# Changes to an antibody Fv against an EFTu-like domain protein

The target is a translation elongation factor EFTu-like domain-containing protein.

Target sequence, possibly a single domain: MAKTKEAEKLVGKVTHFFSNIDVAVINLSGSLKEGDEIRIMGGENTDFNQTVDSMQVDHKEVKSAKKGDEVGLKVKEKVREGYNVYKI

Starting Fv, numbered sequentially along each chain: VH: QVQLVQSGAEVKKPGSSVKVSCKASGYSALKFPYSWVRQAPGQGLEYLGIIFSALDIKNYNEKFKGRVTITADKSTSTAYMELSSLRSEDTAVYYCAREDYFSSSSPEALEVWGQGTMVTVSS VL: DVVMTQSPLSLPVTLGQPASISCRSSQSLTDSDGYTDLYWFQQRPGQSPRRLIYEGSNLDSGVPDRFSGSGSGTDFTLKISRVEAEDVGVYYCMQDFGKPSTFGQGTKLEIK

Backbone model:
Amino acid sequence: MAKTKEAEKLVGKVTHFFSNIDVAVINLSGSLKEGDEIRIMGGENTDFNQTVDSMQVDHKEVKSAKKGDEVGLKVKEKVREGYNVYKI
Amino acid sequence: QVQLVQSGAEVKKPGSSVKVSCKASGYSALKFPYSWVRQAPGQGLEYLGIIFSALDIKNYNEKFKGRVTITADKSTSTAYMELSSLRSEDTAVYYCAREDYFSSSSPEALEVWGQGTMVTVSS
Amino acid sequence: DVVMTQSPLSLPVTLGQPASISCRSSQSLTDSDGYTDLYWFQQRPGQSPRRLIYEGSNLDSGVPDRFSGSGSGTDFTLKISRVEAEDVGVYYCMQDFGKPSTFGQGTKLEIK
């Protein structure tokens, strides 16, 4: 049985994935910072949580990112363009 | 459109090392990961490894681990592949390749390729 | 490593005739969401590889629609509906599902 989740806020969509290094590019519609818990969902069967470890924005590693940024971050499962990213 | 320009051809002796460069024109090279692929004369393509320097992430094909080193220089926006302990079977054209997620198609593996660098290992 | 096996390795074709190239992987390249991490590249004589097809069946920009990709799981096909002189070269399938990415041996297409 799935656990009831607390309210989640959509914070971005995946625009690309680099499979040989497991890095997703996410176009942010909300803020994100190191240590945040996120949920990534898409397709019929992709739904997982992870902690944000490190992020890249504008060719620099950053501790936080904001709406409108394109963020590169390592993800624990393969993702695809159009998948949703929620902050928990 | 990004273009990848590689260093010129090299002739090397067995046991030496070679370092091939790959510079992106236009958009910053260090925003995107760089992959390296080689092709021996008359043979197929072989993946060597990848670097994403912004996150300090690398991955090497295990076949070449210990002999291949992939690096990047932020100040010159240039990626490098170094292969050590060269053998005659390392004679190949070496390519850099990367994705371009600003392209009109969905950005996917190995979208943009450099012109290739011929490395000849002869005794 | 995922082993990619192409057939045939040599493919002489008469101009205007169809061509078909098979690619088989040692494990499924289709994920649980139905996406397939299979790619096709063309290498014309003396040139760098050029990507033709991404994710099994999607044509890259500028690729003629006489090219098509199909298949899922472990069996994939590249088809050229009518071969033209500019299609001469070597064709490679590649998987991007497992690490490292790996290529088939190549299929050399020639006009006979």

Every structure and effect on binding described here comes from computation, not experiment.

## Heavy-chain L55M

Heavy-chain Leu55 in CDR-H2 rests against target Val23, Met55 and Gln56. With methionine there, predicted affinity holds level, so the starting design remains the parent. The new side chain trades target Met55 for Gly72 and Leu73, apparently an even exchange.

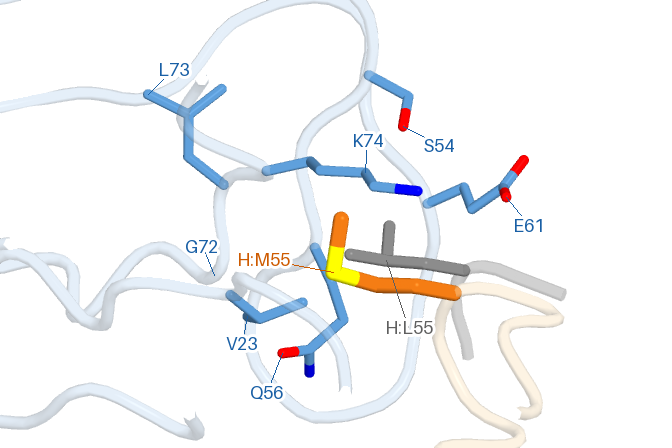
Heavy-chain L55M near target Val23 and Gln56, with the old side chain gray, the new orange and the target blue. Each close-up shows one of several predicted models, with close polar atoms joined by dashes; the text goes by what most predictions agree on, which may be fewer bonds.

## Heavy-chain A109F

Heavy-chain Ala109 in CDR-H3 has no lasting target contact. Phenylalanine is predicted to stabilize the complex, and this candidate becomes the parent. The ring reaches target His16, probably covering surface that a methyl group cannot. Heavy-chain Phe52 also gains target Gln56, and heavy-chain Tyr101 gains target Val25.

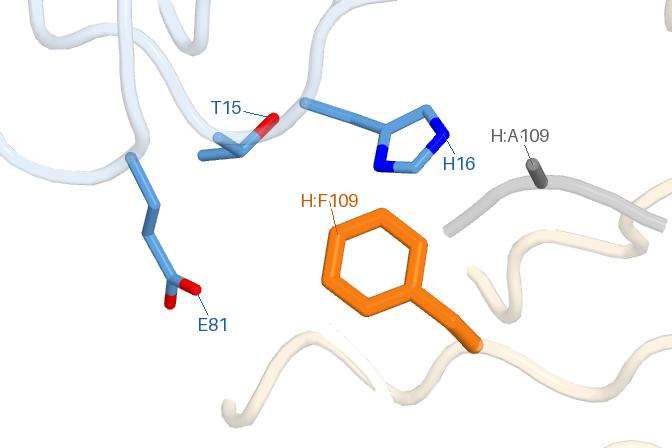
Heavy-chain A109F near target His16, with the old binder overlaid on the new pose.

## Light-chain S32G

Light-chain Ser32 in CDR-L1 touches target Asn45 and makes a backbone hydrogen bond to it. The glycine candidate ties with the parent by the score and is set aside. The packing disappears but the bond survives, suggesting that the serine side chain adds little.

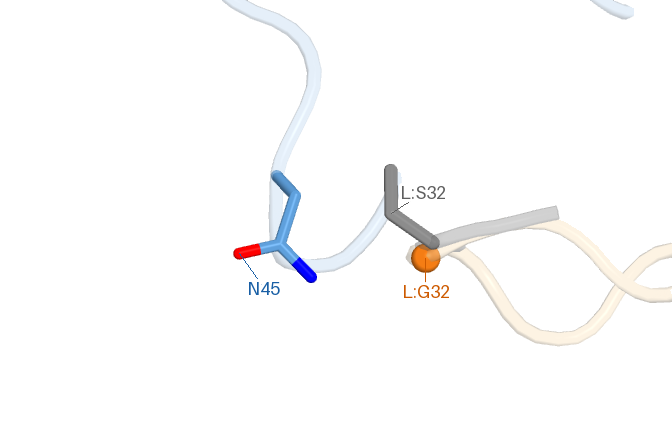
Light-chain S32G beside target Asn45.

## Heavy-chain L30P and P33A

In CDR-H1, heavy-chain Leu30 grazes target His59, while heavy-chain Pro33 lies against target Phe18 and Ile21. Predicted affinity is essentially unchanged, and the parent stays. The new proline's backbone bonds to target Gln56, while the alanine keeps only Phe18. Gains along the loop may offset that loss.

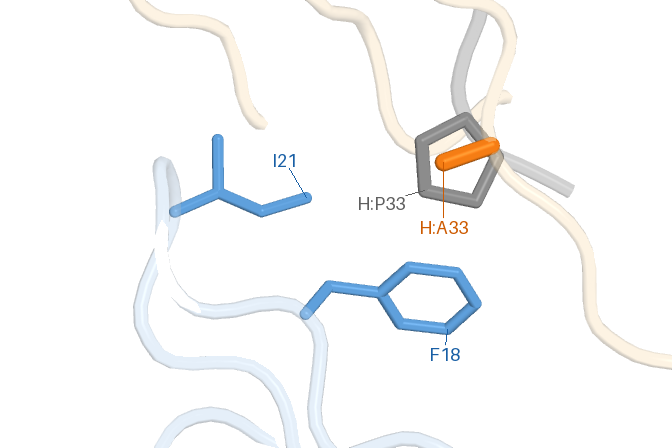
Heavy-chain P33A near target Phe18 and Ile21.

## Heavy-chain N59T

Heavy-chain Asn59 in CDR-H2 only brushes target Asn20 and Ile21. Threonine is neutral by the score and is not kept. It hydrogen-bonds to the Asn20 backbone, but light-chain Asp96 loses its bond to that residue, so the effects may cancel.

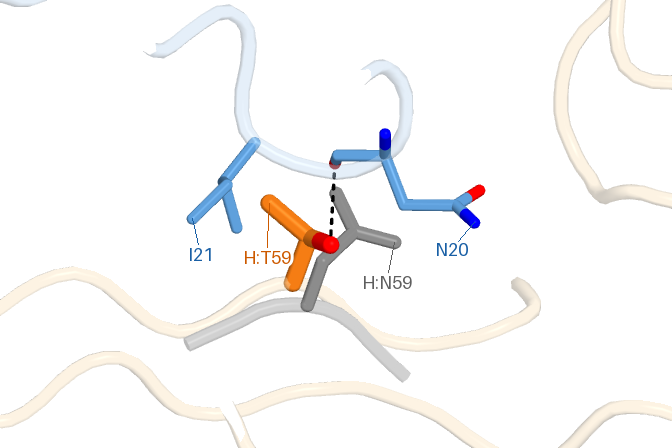
Heavy-chain N59T beside target Asn20 and Ile21.

## Heavy-chain F32Y and light-chain Y35P

Heavy-chain Phe32 has no stable contact in this parent; light-chain Tyr35 in CDR-L1 lies against target Arg80 and Tyr83. Predicted affinity falls, and both changes are dropped.

The new tyrosine also finds no steady partner. Proline touches Arg80 and adds a backbone bond but loses Tyr83. Light-chain Ser32 releases target Asn45, and light-chain Glu55 loses its salt bridge to Arg80. Proline may distort CDR-L1, although neither change is isolated.

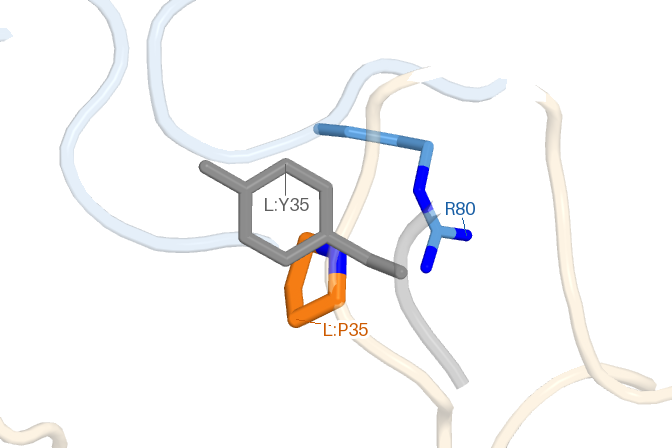
Light-chain Y35P near target Arg80, with the old binder overlaid on the new pose.

## Light-chain Y35Q

Glutamine replaces light-chain Tyr35, the partner of target Arg80 and Tyr83. The candidate is inferior by the score, so the parent stands. Glutamine keeps Arg80 but misses Tyr83, and light-chain Ser32 stops packing against target Asn45. A flexible amide probably fills this space less well than a broad ring.

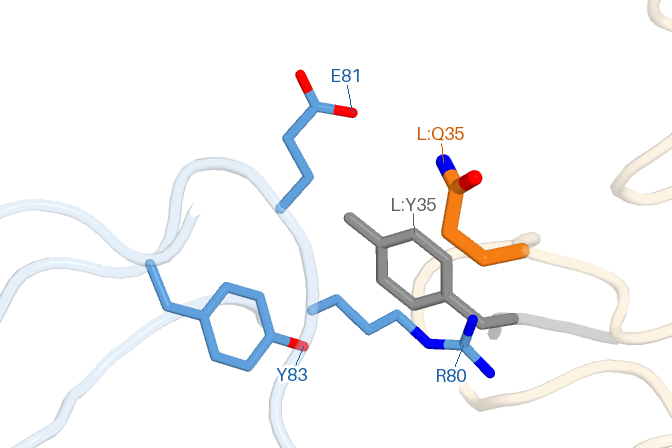
Light-chain Y35Q near target Arg80, Glu81 and Tyr83.

## Light-chain Y35M and K99N

Light-chain Tyr35 contacts target Arg80 and Tyr83, while light-chain Lys99 in CDR-L3 touches target Asn20 and forms a salt bridge with Asp22. Replacing both is predicted to destabilize the complex severely, and the parent is retained. No reliable pose emerges, so new contacts cannot be read. Losing a ring and a charge pair together is a plausible cause.

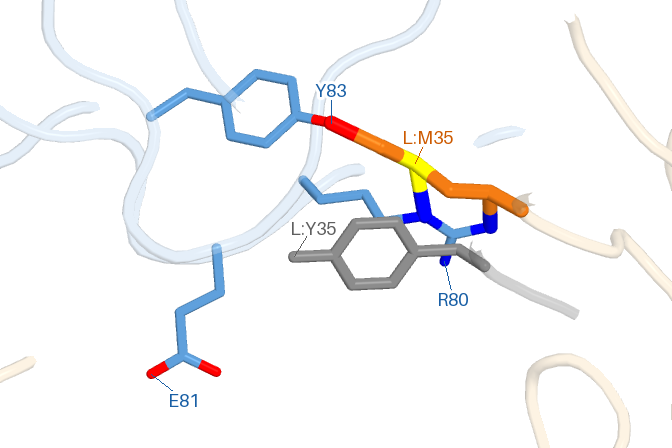
Light-chain Y35M with target Arg80, Glu81 and Tyr83.

## Heavy-chain K31I and P33A

In the parent's CDR-H1, Lys31 touches target His59, and heavy-chain Pro33 meets target Phe18 and Ile21. Predicted affinity rises sharply, making this candidate the parent.

Isoleucine settles against target Phe18 and Val25, and alanine retains Phe18. Heavy-chain Ala29 and Phe32 now engage target His59. A branched hydrocarbon likely suits this nonpolar strand surface better than lysine, and removing proline may let the loop adjust. P33A brings no gain alongside L30P, but K31I is untested alone, so the credit belongs to the pair.

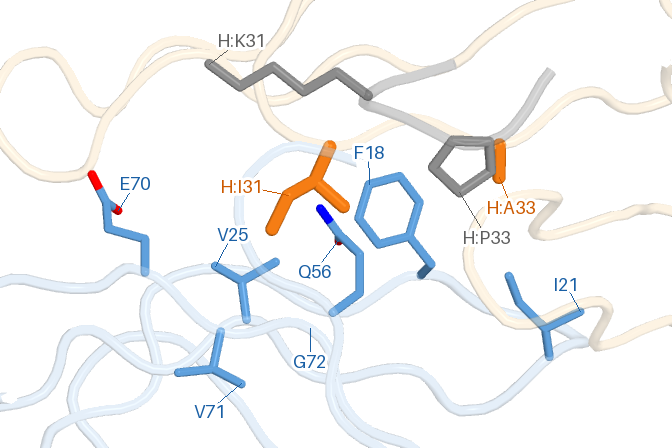
Heavy-chain K31I and P33A near target Phe18, Ile21 and Val25.

## Heavy-chain S28T and F32Y

Heavy-chain Ser28 skims target His59, and heavy-chain Phe32 leans on it. The changes leave predicted stability about the same and are not adopted. Both replacements keep those contacts, suggesting room for the added methyl and hydroxyl groups.

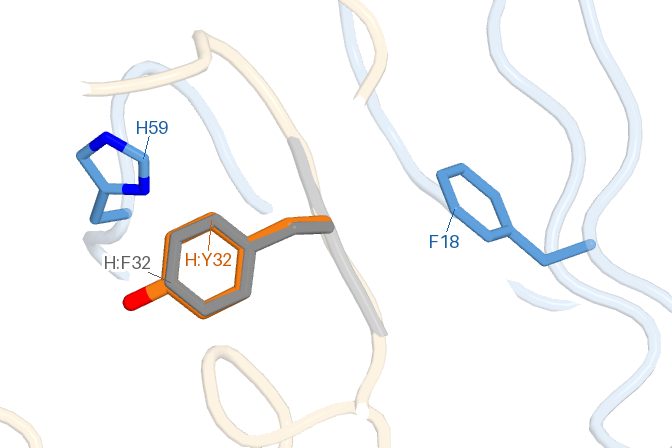
Heavy-chain F32Y near target Phe18 and His59.

## Heavy-chain I57Y and light-chain E55W

Heavy-chain Ile57 in CDR-H2 contacts target Ile21 and Lys74; light-chain Glu55 in CDR-L2 forms a salt bridge with target Arg80. This pair is predicted to destabilize the complex and is discarded. Tyrosine adds target Val23, but tryptophan scarcely reaches Arg80. The lost charge pairing may outweigh the extra packing.

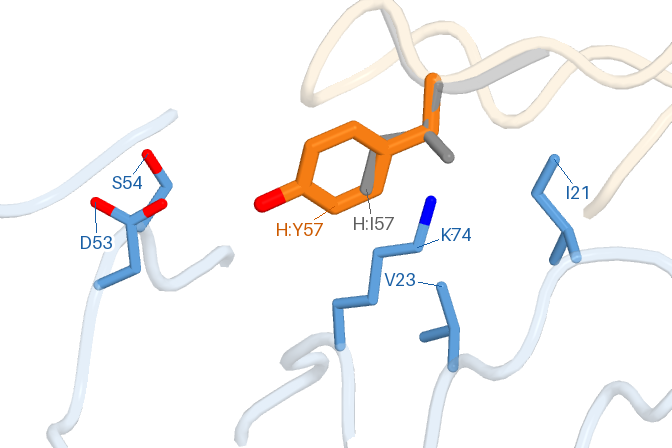
Heavy-chain I57Y near target Ile21, Val23 and Lys74.

## Heavy-chain F52Y and light-chain Y35F

Heavy-chain Phe52 in CDR-H2 sits against target Ile21, Val23 and Gln56, and light-chain Tyr35 against target Arg80 and Tyr83. By the score this candidate is inferior, leaving the parent in place.

Both rings keep their partners, and the new tyrosine hydrogen-bonds to Gln56, while contacts elsewhere shift both ways. The contacts offer no clear explanation, though partly burying a hydroxyl can cost more than its bond returns.

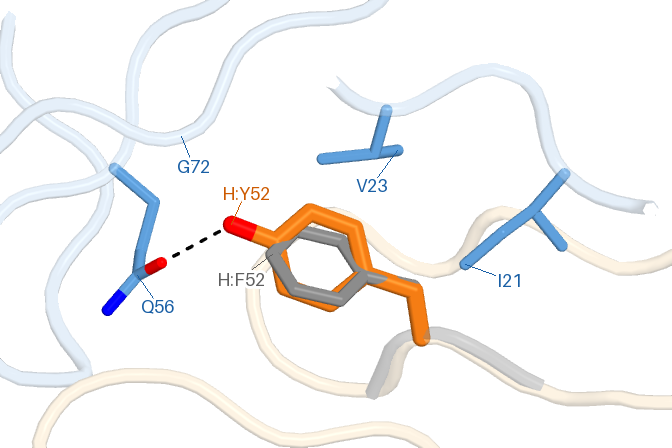
Heavy-chain F52Y near target Ile21, Val23 and Gln56.

## Heavy-chain L110K and light-chain S101I

Heavy-chain Leu110 in CDR-H3 lacks a steady target contact, while light-chain Ser101 in CDR-L3 hydrogen-bonds to target Asn20. Predicted affinity hardly moves, and neither change is kept. Lysine remains unengaged, and isoleucine rests on Asn20. New bonds to Asn20 from heavy-chain Tyr47 and Asn59 may compensate for lost light-chain contacts.

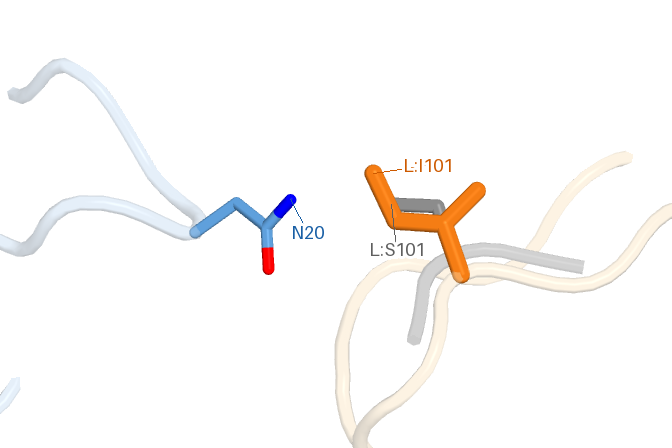
Light-chain S101I beside target Asn20.

## Light-chain Y35F

This change removes only the hydroxyl of light-chain Tyr35, next to target Arg80 and Tyr83. The candidate is equivalent by the score, and the parent stays. Phenylalanine preserves both contacts, so the ring appears to be what matters. This also points to heavy-chain F52Y as the likely liability in the earlier pair.

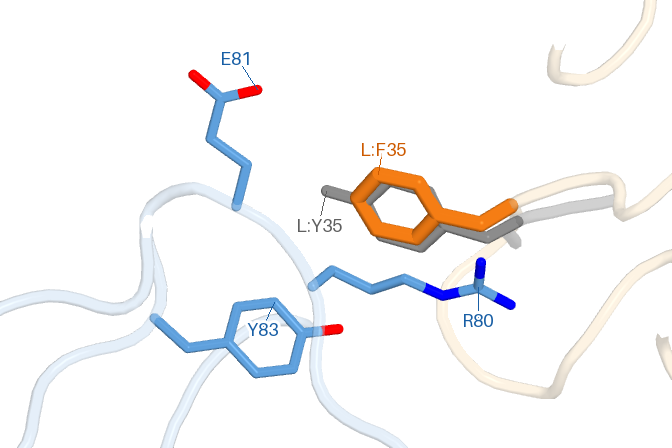
Light-chain Y35F near target Arg80 and Tyr83.

## Heavy-chain F32W

Tryptophan replaces heavy-chain Phe32, which lies against target His59. Predicted affinity falls, so phenylalanine is retained. The His59 contact persists, but some packing on target Thr15, Ser19 and Asn20 is lost despite gains elsewhere. The larger ring may nudge the binder out of its fit.

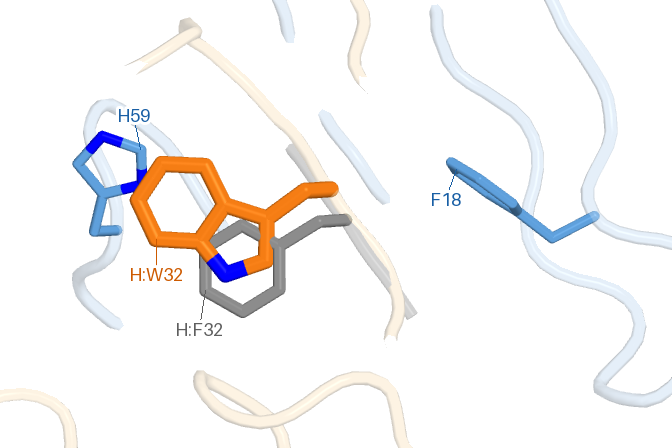
Heavy-chain F32W near target Phe18 and His59.

## Heavy-chain F32L and light-chain S32D

Heavy-chain Phe32 contacts target His59, and light-chain Ser32 contacts target Asn45. Together the changes are predicted to destabilize the complex, and the parent stands. Both local contacts survive, but light-chain Asp96 loses its salt bridge to target Lys78. That bridge also disappears in the neutral L110K and S101I candidate, so the cause remains unclear.

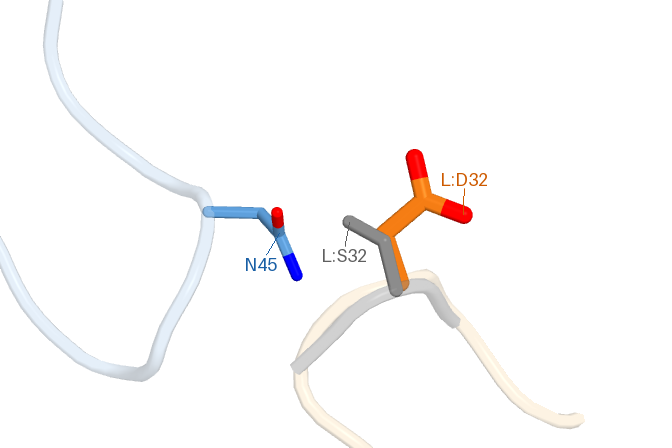
Light-chain S32D beside target Asn45.

## Heavy-chain L30I

Heavy-chain Leu30 now touches target Glu70 and bonds through its backbone to target His59. Isoleucine makes no appreciable difference to predicted affinity and is not carried forward. It keeps both contacts and adds a backbone bond to target Gln56, suggesting that side-chain shape matters little here.

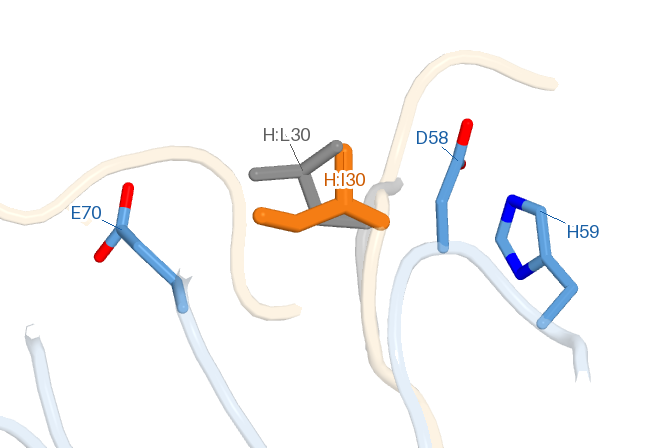
Heavy-chain L30I near target His59 and Glu70.

## Heavy-chain I50Q and E99Y

Heavy-chain Ile50 in CDR-H2 meets target Asn20 and Ile21. Heavy-chain Glu99 in CDR-H3 touches target Phe18 and hydrogen-bonds to His16. The candidate is far inferior by the score and is dropped.

Glutamine keeps the same neighbors, while tyrosine retains Phe18 but loses the His16 bond. A polar amide against Ile21 and a bulky ring replacing the acid could each contribute.

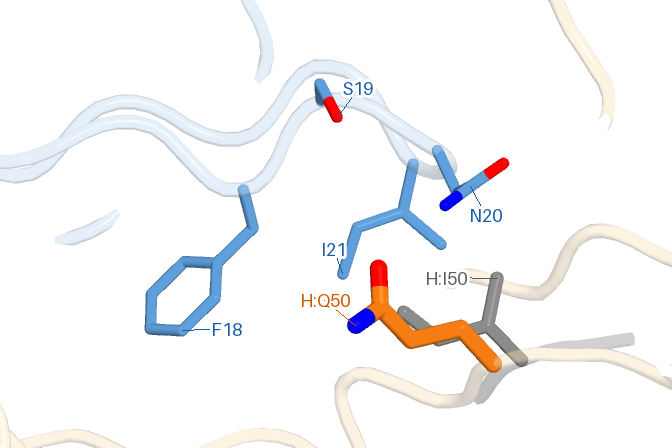
Heavy-chain I50Q near target Asn20 and Ile21.

## The resulting design

The best design carries heavy-chain K31I, P33A and A109F, and its predicted affinity is far above that of the start.

Final sequence: VH: QVQLVQSGAEVKKPGSSVKVSCKASGYSALIFAYSWVRQAPGQGLEYLGIIFSALDIKNYNEKFKGRVTITADKSTSTAYMELSSLRSEDTAVYYCAREDYFSSSSPEFLEVWGQGTMVTVSS VL: DVVMTQSPLSLPVTLGQPASISCRSSQSLTDSDGYTDLYWFQQRPGQSPRRLIYEGSNLDSGVPDRFSGSGSGTDFTLKISRVEAEDVGVYYCMQDFGKPSTFGQGTKLEIK

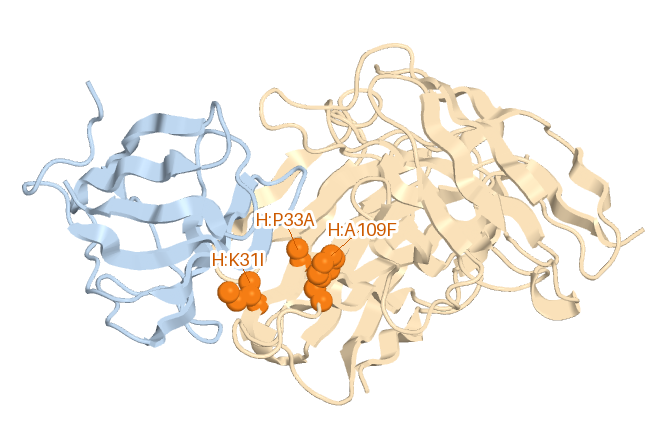
The final complex, with the target pale blue, the binder pale orange and changed side chains as orange spheres.

## What this target wants

The predictions favor nonpolar cover over target Phe18, Ile21, Val23 and Val25, supplied by heavy-chain Ile31 paired with Ala33, along with Ile50, Phe52 and Ile57. They also favor heavy-chain Phe109 against target His16, and phenylalanine or tyrosine at heavy-chain position 32 against target His59. Light-chain position 35 fares best with tyrosine or phenylalanine spanning target Arg80 and Tyr83.

Polar contacts complete the modelled interface, though their individual worth is untested. Light-chain Asp31, Asp37, Glu55 and Asp96 face the basic patch of target Lys78 and Arg80. Light-chain Lys99 pairs with target Asp22, and heavy-chain Glu99 bonds to target His16.

The predictions argue against removing the ring at light-chain position 35, placing tryptophan at heavy-chain position 32 and, probably, adding a hydroxyl to heavy-chain Phe52. Paired changes that replace light-chain Glu55, light-chain Lys99 or heavy-chain Glu99 all lower predicted affinity, so those charges are safer kept.